# Reshaping a minibinder along a strand of a DUF211 protein

The surface this binder covers is a long, largely hydrophobic beta strand and the patches beside it, including part of a helix and the start of the chain. It belongs to a DUF211 domain-containing protein from Thermofilaceae, and the sequence shown may be just one domain.

The target: MSARITRLLIDALKPRDVSVVEIARTLINLDSVARVEINVAEVDVKTETLKISLEGSHLDIREIEAALEKYATVIRSIDFVAAEK

The starting design, a 92-residue minibinder: MREFYDRIESLEFDDFSDEIIELAIELVDLVFEFNGIDPDGELEPLEPDAERDDDVIRIDYFFRYNDYYYLLIIEFDPNVVVVPLRRFRREQ

Predicted starting complex, target first:
Amino acid sequence: MSARITRLLIDALKPRDVSVVEIARTLINLDSVARVEINVAEVDVKTETLKISLEGSHLDIREIEAALEKYATVIRSIDFVAAEK
Amino acid sequence: MREFYDRIESLEFDDFSDEIIELAIELVDLVFEFNGIDPDGELEPLEPDAERDDDVIRIDYFFRYNDYYYLLIIEFDPNVVVVPLRRFRREQ
């Protein structure tokens, strides 16, 4: 039985010079992702904190993590997860 | 984490499949992993609450871990599990 995660809210840390729009574009192009919303929560000298909301039918946290790592962006926490049987 | 599992077991959910229970546990483990919470570590439970209304179960697990207070909510019915987590920094 594969996991059927349908919603995620992620706190992530990105370098200042990485584009939020490029991250969003990359995430929405993942087959499992149907919707992406990114809010910039905190801005610091070198980094920005992102609140990333994802919706889909079979979200894969490892796939999402790998996609973010391409932009030197790391997941700091999961604040919400929802799944269906 | 023993107290969390004891609260789940104390509710009458025999009419729920093992699959949804296992899914709820799996999501909690995932949330703990990405929040750096060791389930076998020093979790200090504070006033946990568990309720069942018809076929919906809701568990509010309030606890302290390291420098933070956490409110973990696990809400599920026979088909869907939702796990929000809020974190509050302890005052200095």

The binder's fourth strand pairs with the target through backbone hydrogen bonds to D79, V81, A83 and K85. Its second helix lies alongside, stretching from the target's M1 and K85 at one end to I61, R62 and E65 at the other.

All structures and shifts in binding here are computed from predicted interfaces, and none is measured. Each trial alters the working design, the best version so far, and is compared with it. Changes always name binder residues.

## The helix face and the paired strand

Trial 1 is L27Y. This leucine sits midway along the binder's second helix, against the target's I5, V81, A82 and A83. The change is computed to be highly unfavorable, and the binder no longer has a reliable placement. A rigid aromatic ring is probably a poor match for this close aliphatic patch.

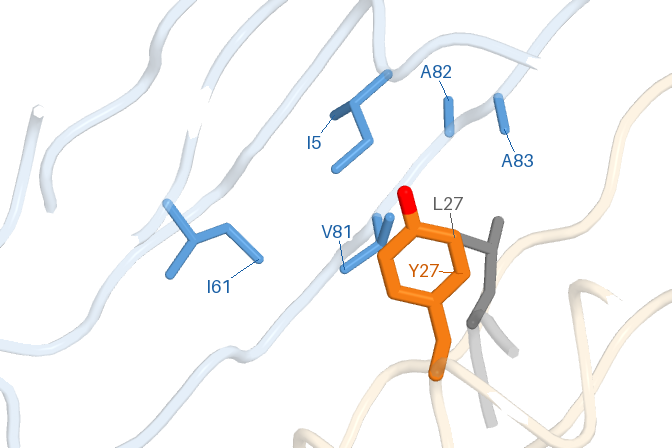
L27Y near the target's I5, I61, V81, A82 and A83, with the old side chain gray, the new one orange and target residues blue. Throughout, dashed lines are the polar contacts of just the one model drawn; some don't hold up in repeat predictions, and the text doesn't count them.

Trial 2 replaces the same leucine with histidine, L27H. The variant is expected to be a much weaker binder, again with no dependable binding mode. Histidine is smaller than tyrosine, which suggests that flat shape or polarity matters here as well as size.

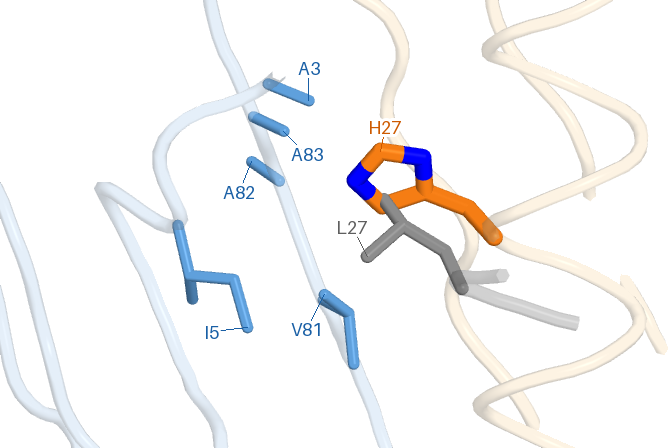
L27H beside the target's A3, I5, V81, A82 and A83.

Trial 3 combines E19Q, F34H, V81I and L85Y. On the helix, E19 touches the target's M1 and K85, while F34 rests among I61, R62, E65, I75 and I78. On the strand, the binder's V81 and L85 bond to the backbone of target A83 and D79, respectively. The set comes out far behind in the prediction, with the complex left uncertain. No one change can be blamed.

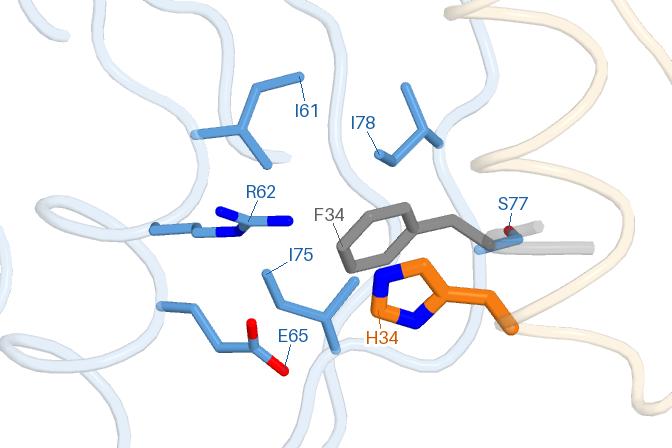
F34H among the target's I61, R62, E65, I75, S77 and I78.

Trial 4, L30Y, enlarges a helix leucine that leans on the target's I78. It is predicted to bind more weakly. The tyrosine reaches target I5 and I61 but leaves I78; elsewhere, binder P78 gains a backbone hydrogen bond to target K85 and binder E19 loses target M1. The ring may be too bulky to sit where leucine does.

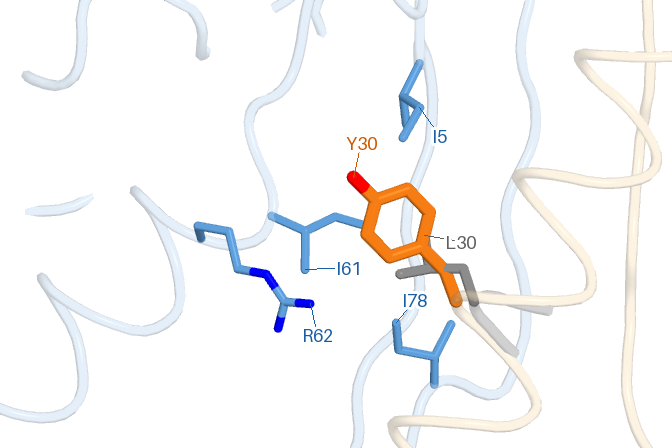
L30Y with the target's I5, I61, R62 and I78.

In trial 5, F34R puts a positive charge in place of the ring lying between the target's helix and strand. This is predicted to destabilize the complex. Arginine forms a salt bridge with target E65 and keeps I78, but gives up I61, R62 and I75. The binder's E33 also loses its salt bridge to target R62, and L27 loses target I5. The new charge pair apparently cannot repay the lost hydrophobic cover.

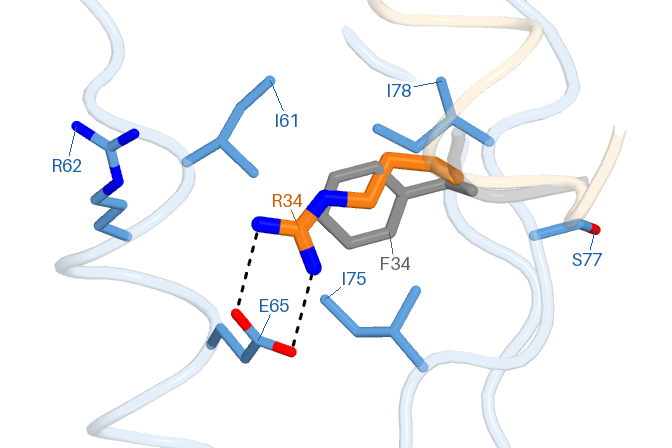
F34R facing the target's I61, R62, E65, I75, S77 and I78.

Trial 6 is L85H, at the strand position whose backbone bonds to the target's D79. It is computed to be strongly unfavorable, and no trustworthy arrangement of the two chains emerges. The contacts don't explain this, since histidine could make the same backbone bond. Perhaps an aliphatic side chain helps hold the strand in place.

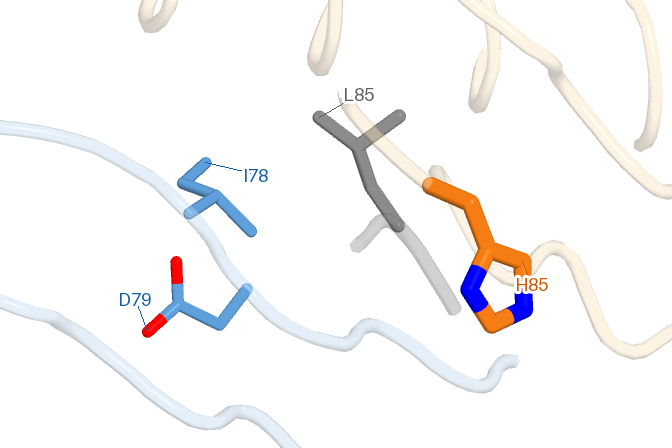
L85H next to the target's I78 and D79.

## The binder's loops

Trial 7, P78K, changes a loop proline that only grazes the target's K85. Predicted binding stays about the same, so the proline remains. Lysine makes equally little contact, probably too little for its charge to matter.

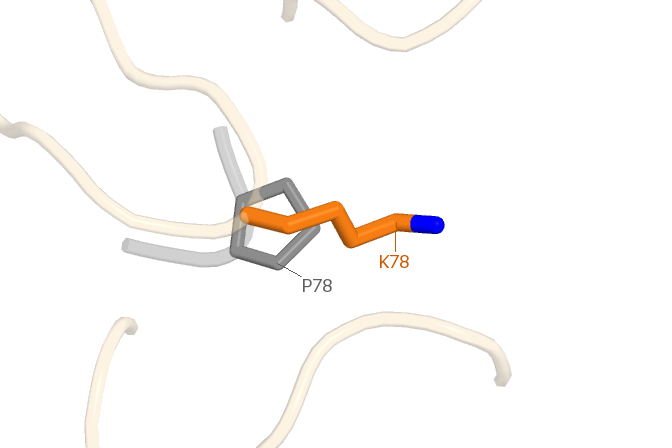
P78K, with no target residue close enough to draw.

Trial 8 is L46V, at a loop position with no lasting contact with the target. It comes out level in the prediction and is not kept. Valine also stays clear of the target. Binder E19 loses its touch on target M1, which suggests that contact counts for little.

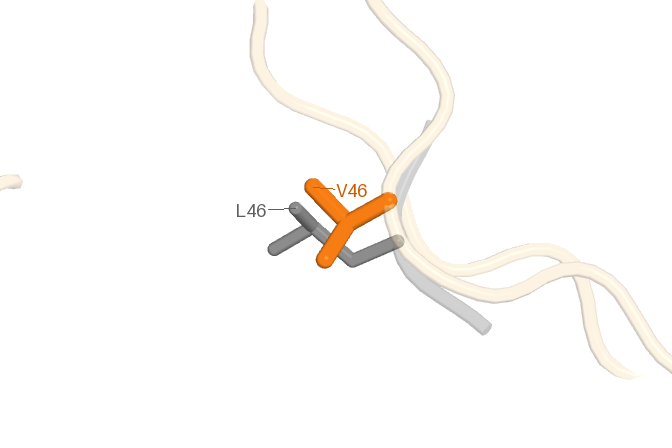
L46V, with no target residue near enough to appear.

## Along the second helix

Trial 9 brings together E19Q, V31P, E33A and F34M. E19 meets the target's M1 and K85, V31 brushes I78 and V81, E33 pairs with R62, and F34 covers the patch around I61 and I75. The variant is predicted to bind far more weakly and has no convincing position on the target. Proline is a natural suspect because it disrupts helical hydrogen bonding, but its effect is not isolated.

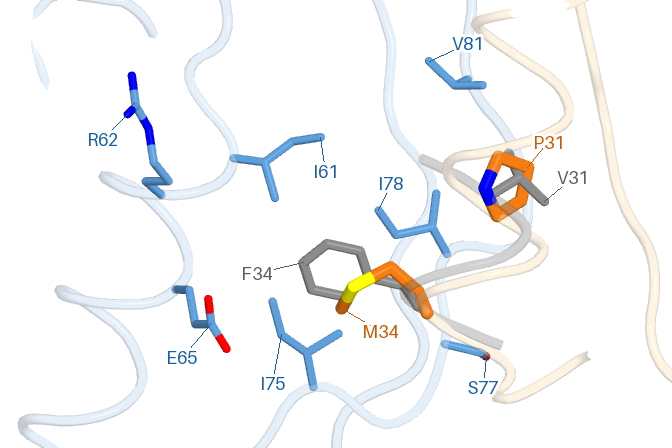
F34M and V31P opposite the target's I61, R62, E65, I75, I78 and V81.

Trial 10, F34Y, adds a hydroxyl to the ring that contacts the target's I61, R62, E65, I75 and I78. The change is computed to be favorable and enters the working design. Tyrosine keeps all those contacts and adds hydrogen bonds to R62 and E65. The likely advantage is that it suits both halves of a mixed site: the ring covers the isoleucines, as arginine largely did not, while the hydroxyl engages the charged rim.

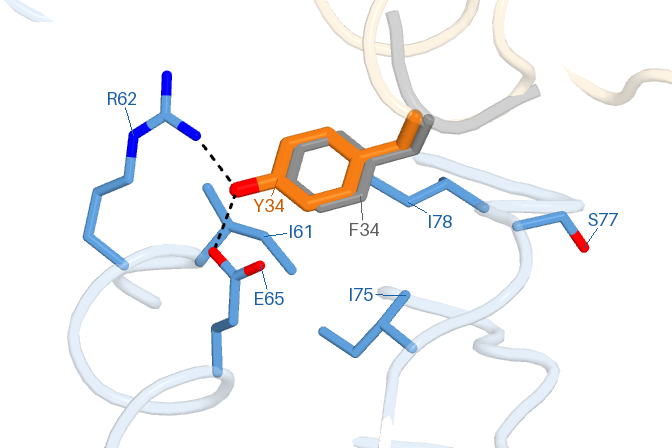
F34Y amid the target's I61, R62, E65, I75, S77 and I78.

Trial 11 is L30F, replacing the leucine against the target's I78. It is expected to be a weaker binder. Phenylalanine retains I78 and reaches target I5, L8, I61 and V81, and binder V31 settles against target V81. However, binder L27 loses target I5 and A82, and the salt bridge from binder E33 to target R62 disappears. As with tyrosine here, a large ring seems to unsettle the existing fit, so touching more of the target need not help.

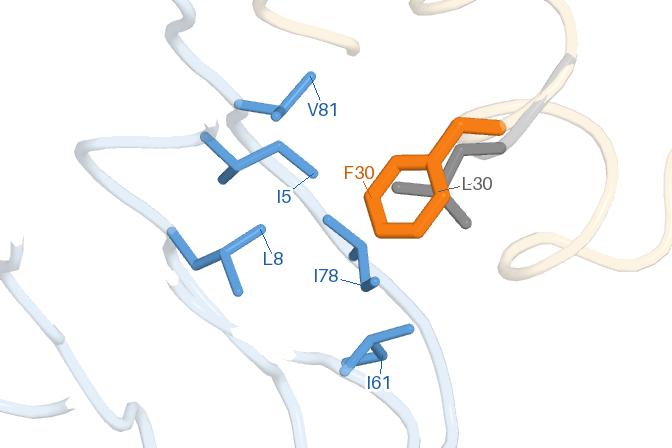
L30F surrounded by the target's I5, L8, I61, I78 and V81.

Trial 12, L23M, alters a helix leucine that now touches the target's A3, A83 and E84. It is predicted to stabilize the complex, and the working design takes it on. Methionine holds those contacts and extends to target K85. Meanwhile, binder E26 gains a hydrogen bond to the backbone of target A3, and binder V80 meets target E84. A longer, unbranched side chain probably adapts better to this surface, letting its neighbors settle.

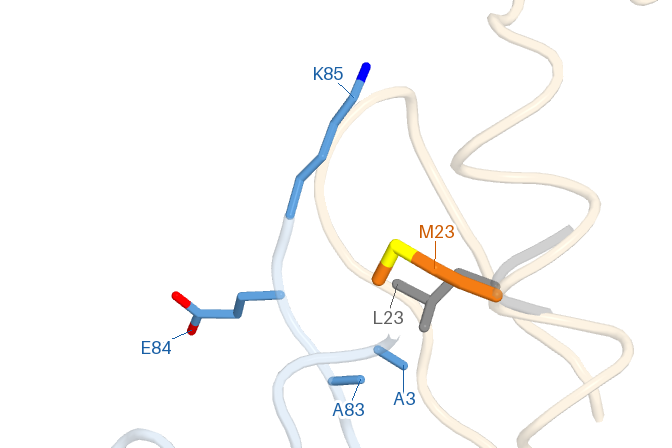
L23M against the target's A3, A83, E84 and K85.

## Where helix and strand meet the target

Trial 13 makes E26F, Y34H, N35H and V83G. E26 touches the target's M1 and hydrogen-bonds to S2 and A3. Y34 spans the isoleucine patch and its charged rim, while N35 touches target S77 and bonds to the backbone of I78. Binder V83 pairs with and rests against target V81. The combination is predicted to destabilize the complex severely, leaving its geometry unresolved. Losing polar anchors and loosening a strand with glycine could both contribute.

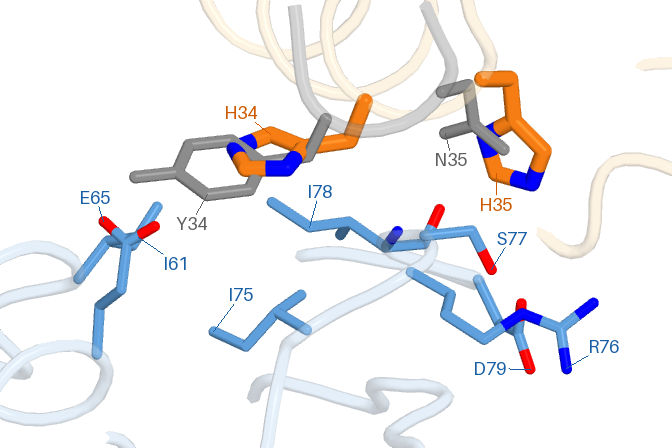
Y34H and N35H near the target's I61, E65 and the stretch from I75 to D79.

Trial 14 combines V31I, V82A, L85I and E91N. On the helix, V31 only skims the target's I78 and V81. On the strand, V82 touches target F80 and L85 bonds to the backbone of D79. E91, in a loop, has no regular target partner. The variant comes out ahead in the prediction, and all four changes carry forward.

Binder I31 now fits against target I78, F80 and V81. Binder A82 still touches F80, and I85 adds close contact with D79 to its backbone bond. N91 stays off the target, and binder N35 loses target S77. Fuller packing by the isoleucines is a plausible explanation, though no change is tested alone.

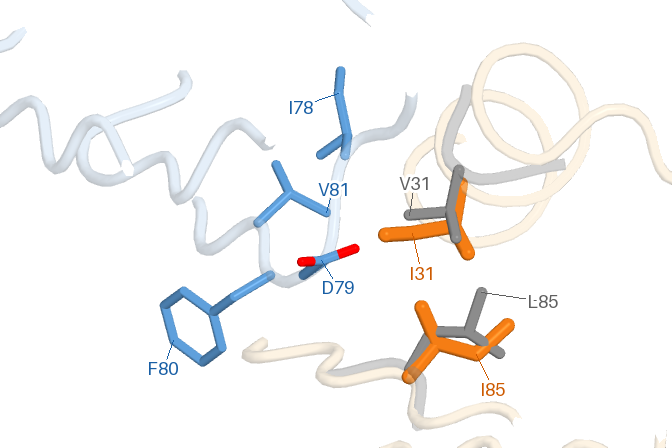
V31I and L85I along the target's I78, D79, F80 and V81.

## The third strand

Trial 15, Y69E, changes a residue on the binder's third strand that makes no sustained target contact. The swap is computed to be roughly neutral, and tyrosine stays. Glutamate finds no partner on the target either, which likely explains why such different chemistry has so little effect.

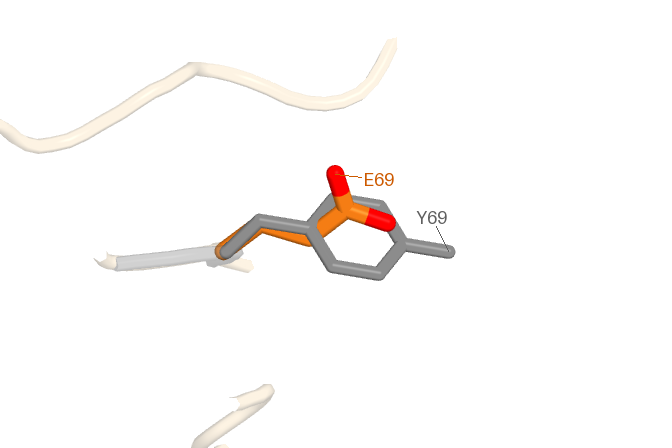
Y69E, with no target residue within drawing range.

## The helix face and its polar edges

Trial 16 makes L27V, L30A, P78A and V81L. L27 covers the target's I5, V81, A82 and A83, and L30 touches M1 and I78. Binder P78 grazes target K85, and binder V81 pairs with target A83. The result is expected to be a far weaker binder.

V27 retains only target V81, and A30 just brushes target M1, I61 and I78. Binder A78 and L81 behave like their predecessors. Binder I31 loses target I78 and F80, and V80 loses target E84, although N35 regains target S77 and I85 reaches target I78. The smaller helix side chains probably leave the interface underfilled, but the changes cannot be judged separately.

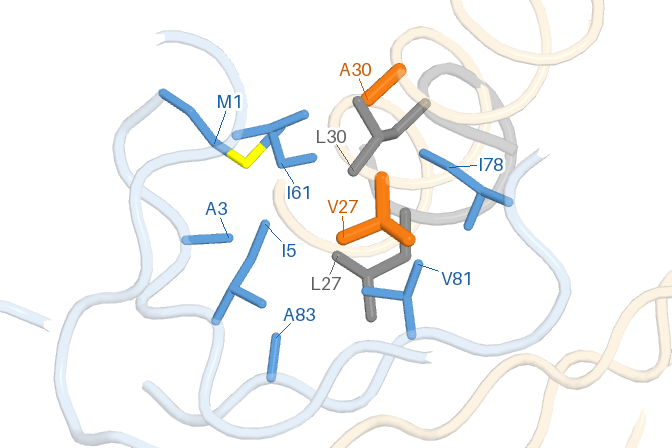
L27V and L30A facing the target's M1, A3, I5, I61, I78, V81 and A83.

Trial 17 is L27E, at the leucine over the target's I5 and V81 to A83. It is predicted to bind much more weakly, with no credible docking. Burying a carboxylate against nonpolar residues is likely costly. Together with the tyrosine and histidine results, this points to a site that needs leucine's greasy character and shape.

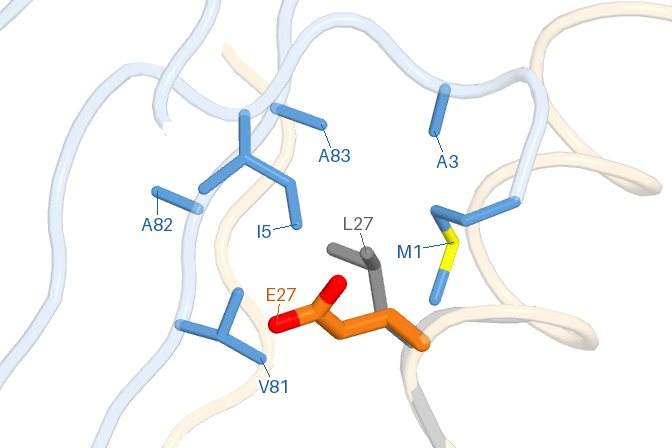
L27E, laid onto the earlier design's pose, near the target's M1, A3, I5, V81, A82 and A83.

Trial 18 combines E19Q, E26V, Y34L and V81Y. E19 touches the target's K85, and E26 contacts M1 and bonds to S2 and A3. Y34 now covers target I61, I75 and I78 and bonds to E65, while binder V81 pairs with target A83. The set falls far behind in the prediction, and the binder's placement is uncertain. Valine and leucine cannot make side-chain hydrogen bonds, which may weaken the helix's hold at both sites, but the other changes could matter too.

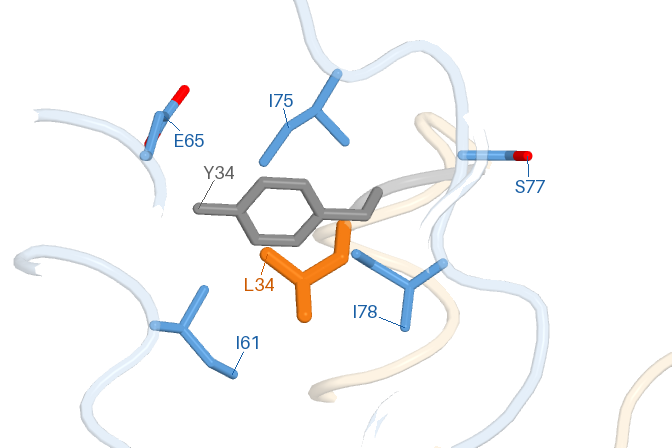
Y34L beside the target's I61, E65, I75, S77 and I78.

## What this surface asks of a binder

The best design overall comes from trial 14 and carries L23M, V31I, F34Y, V82A, L85I and E91N. Its interface is confidently modelled, and it is predicted to bind far more tightly than the start.

Its sequence: MREFYDRIESLEFDDFSDEIIEMAIELVDLIFEYNGIDPDGELEPLEPDAERDDDVIRIDYFFRYNDYYYLLIIEFDPNVVAVPIRRFRRNQ

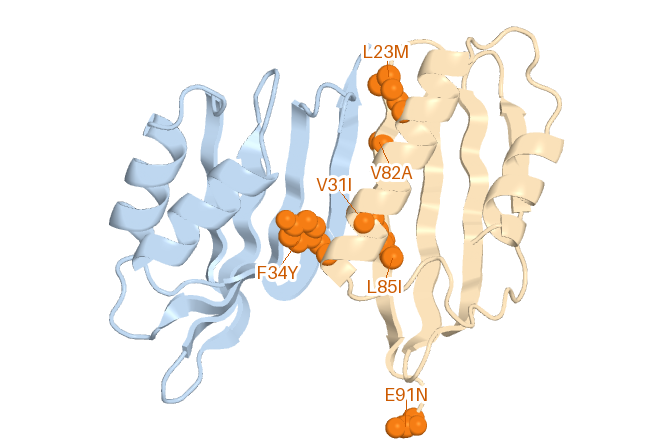
The whole final complex, with the target pale blue, the binder pale orange and side chains that differ from the start as orange spheres.

The predictions favor a helix with an aliphatic face, closely fitted to the target's strand. Binder position 27 wants leucine over target I5 and V81 to A83. Position 30 prefers leucine to an aromatic ring, and position 23 prefers methionine, reaching from target A3 to K85. Isoleucine at 31 fills the space by target I78, F80 and V81, though its support comes from a combined change.

At binder position 34, the predictions favor tyrosine, with its ring on the target's isoleucines and its hydroxyl toward E65. The best design also keeps binder E26 and N35 as hydrogen-bonding partners for the target's backbone. Binder N79, V81, V83 and I85 pair with target K85, A83, V81 and D79, while binder A82 and P84 rest against target F80.

The predictions argue against rings or a negative charge at binder position 27, aromatic bulk at 30, arginine at 34 and histidine at 85. Less certainly, they discourage shrinking 27 and 30 or placing proline in the helix. The swaps tried at 46, 69 and 78 make little predicted difference, so the place to work is where helix and strand meet the target.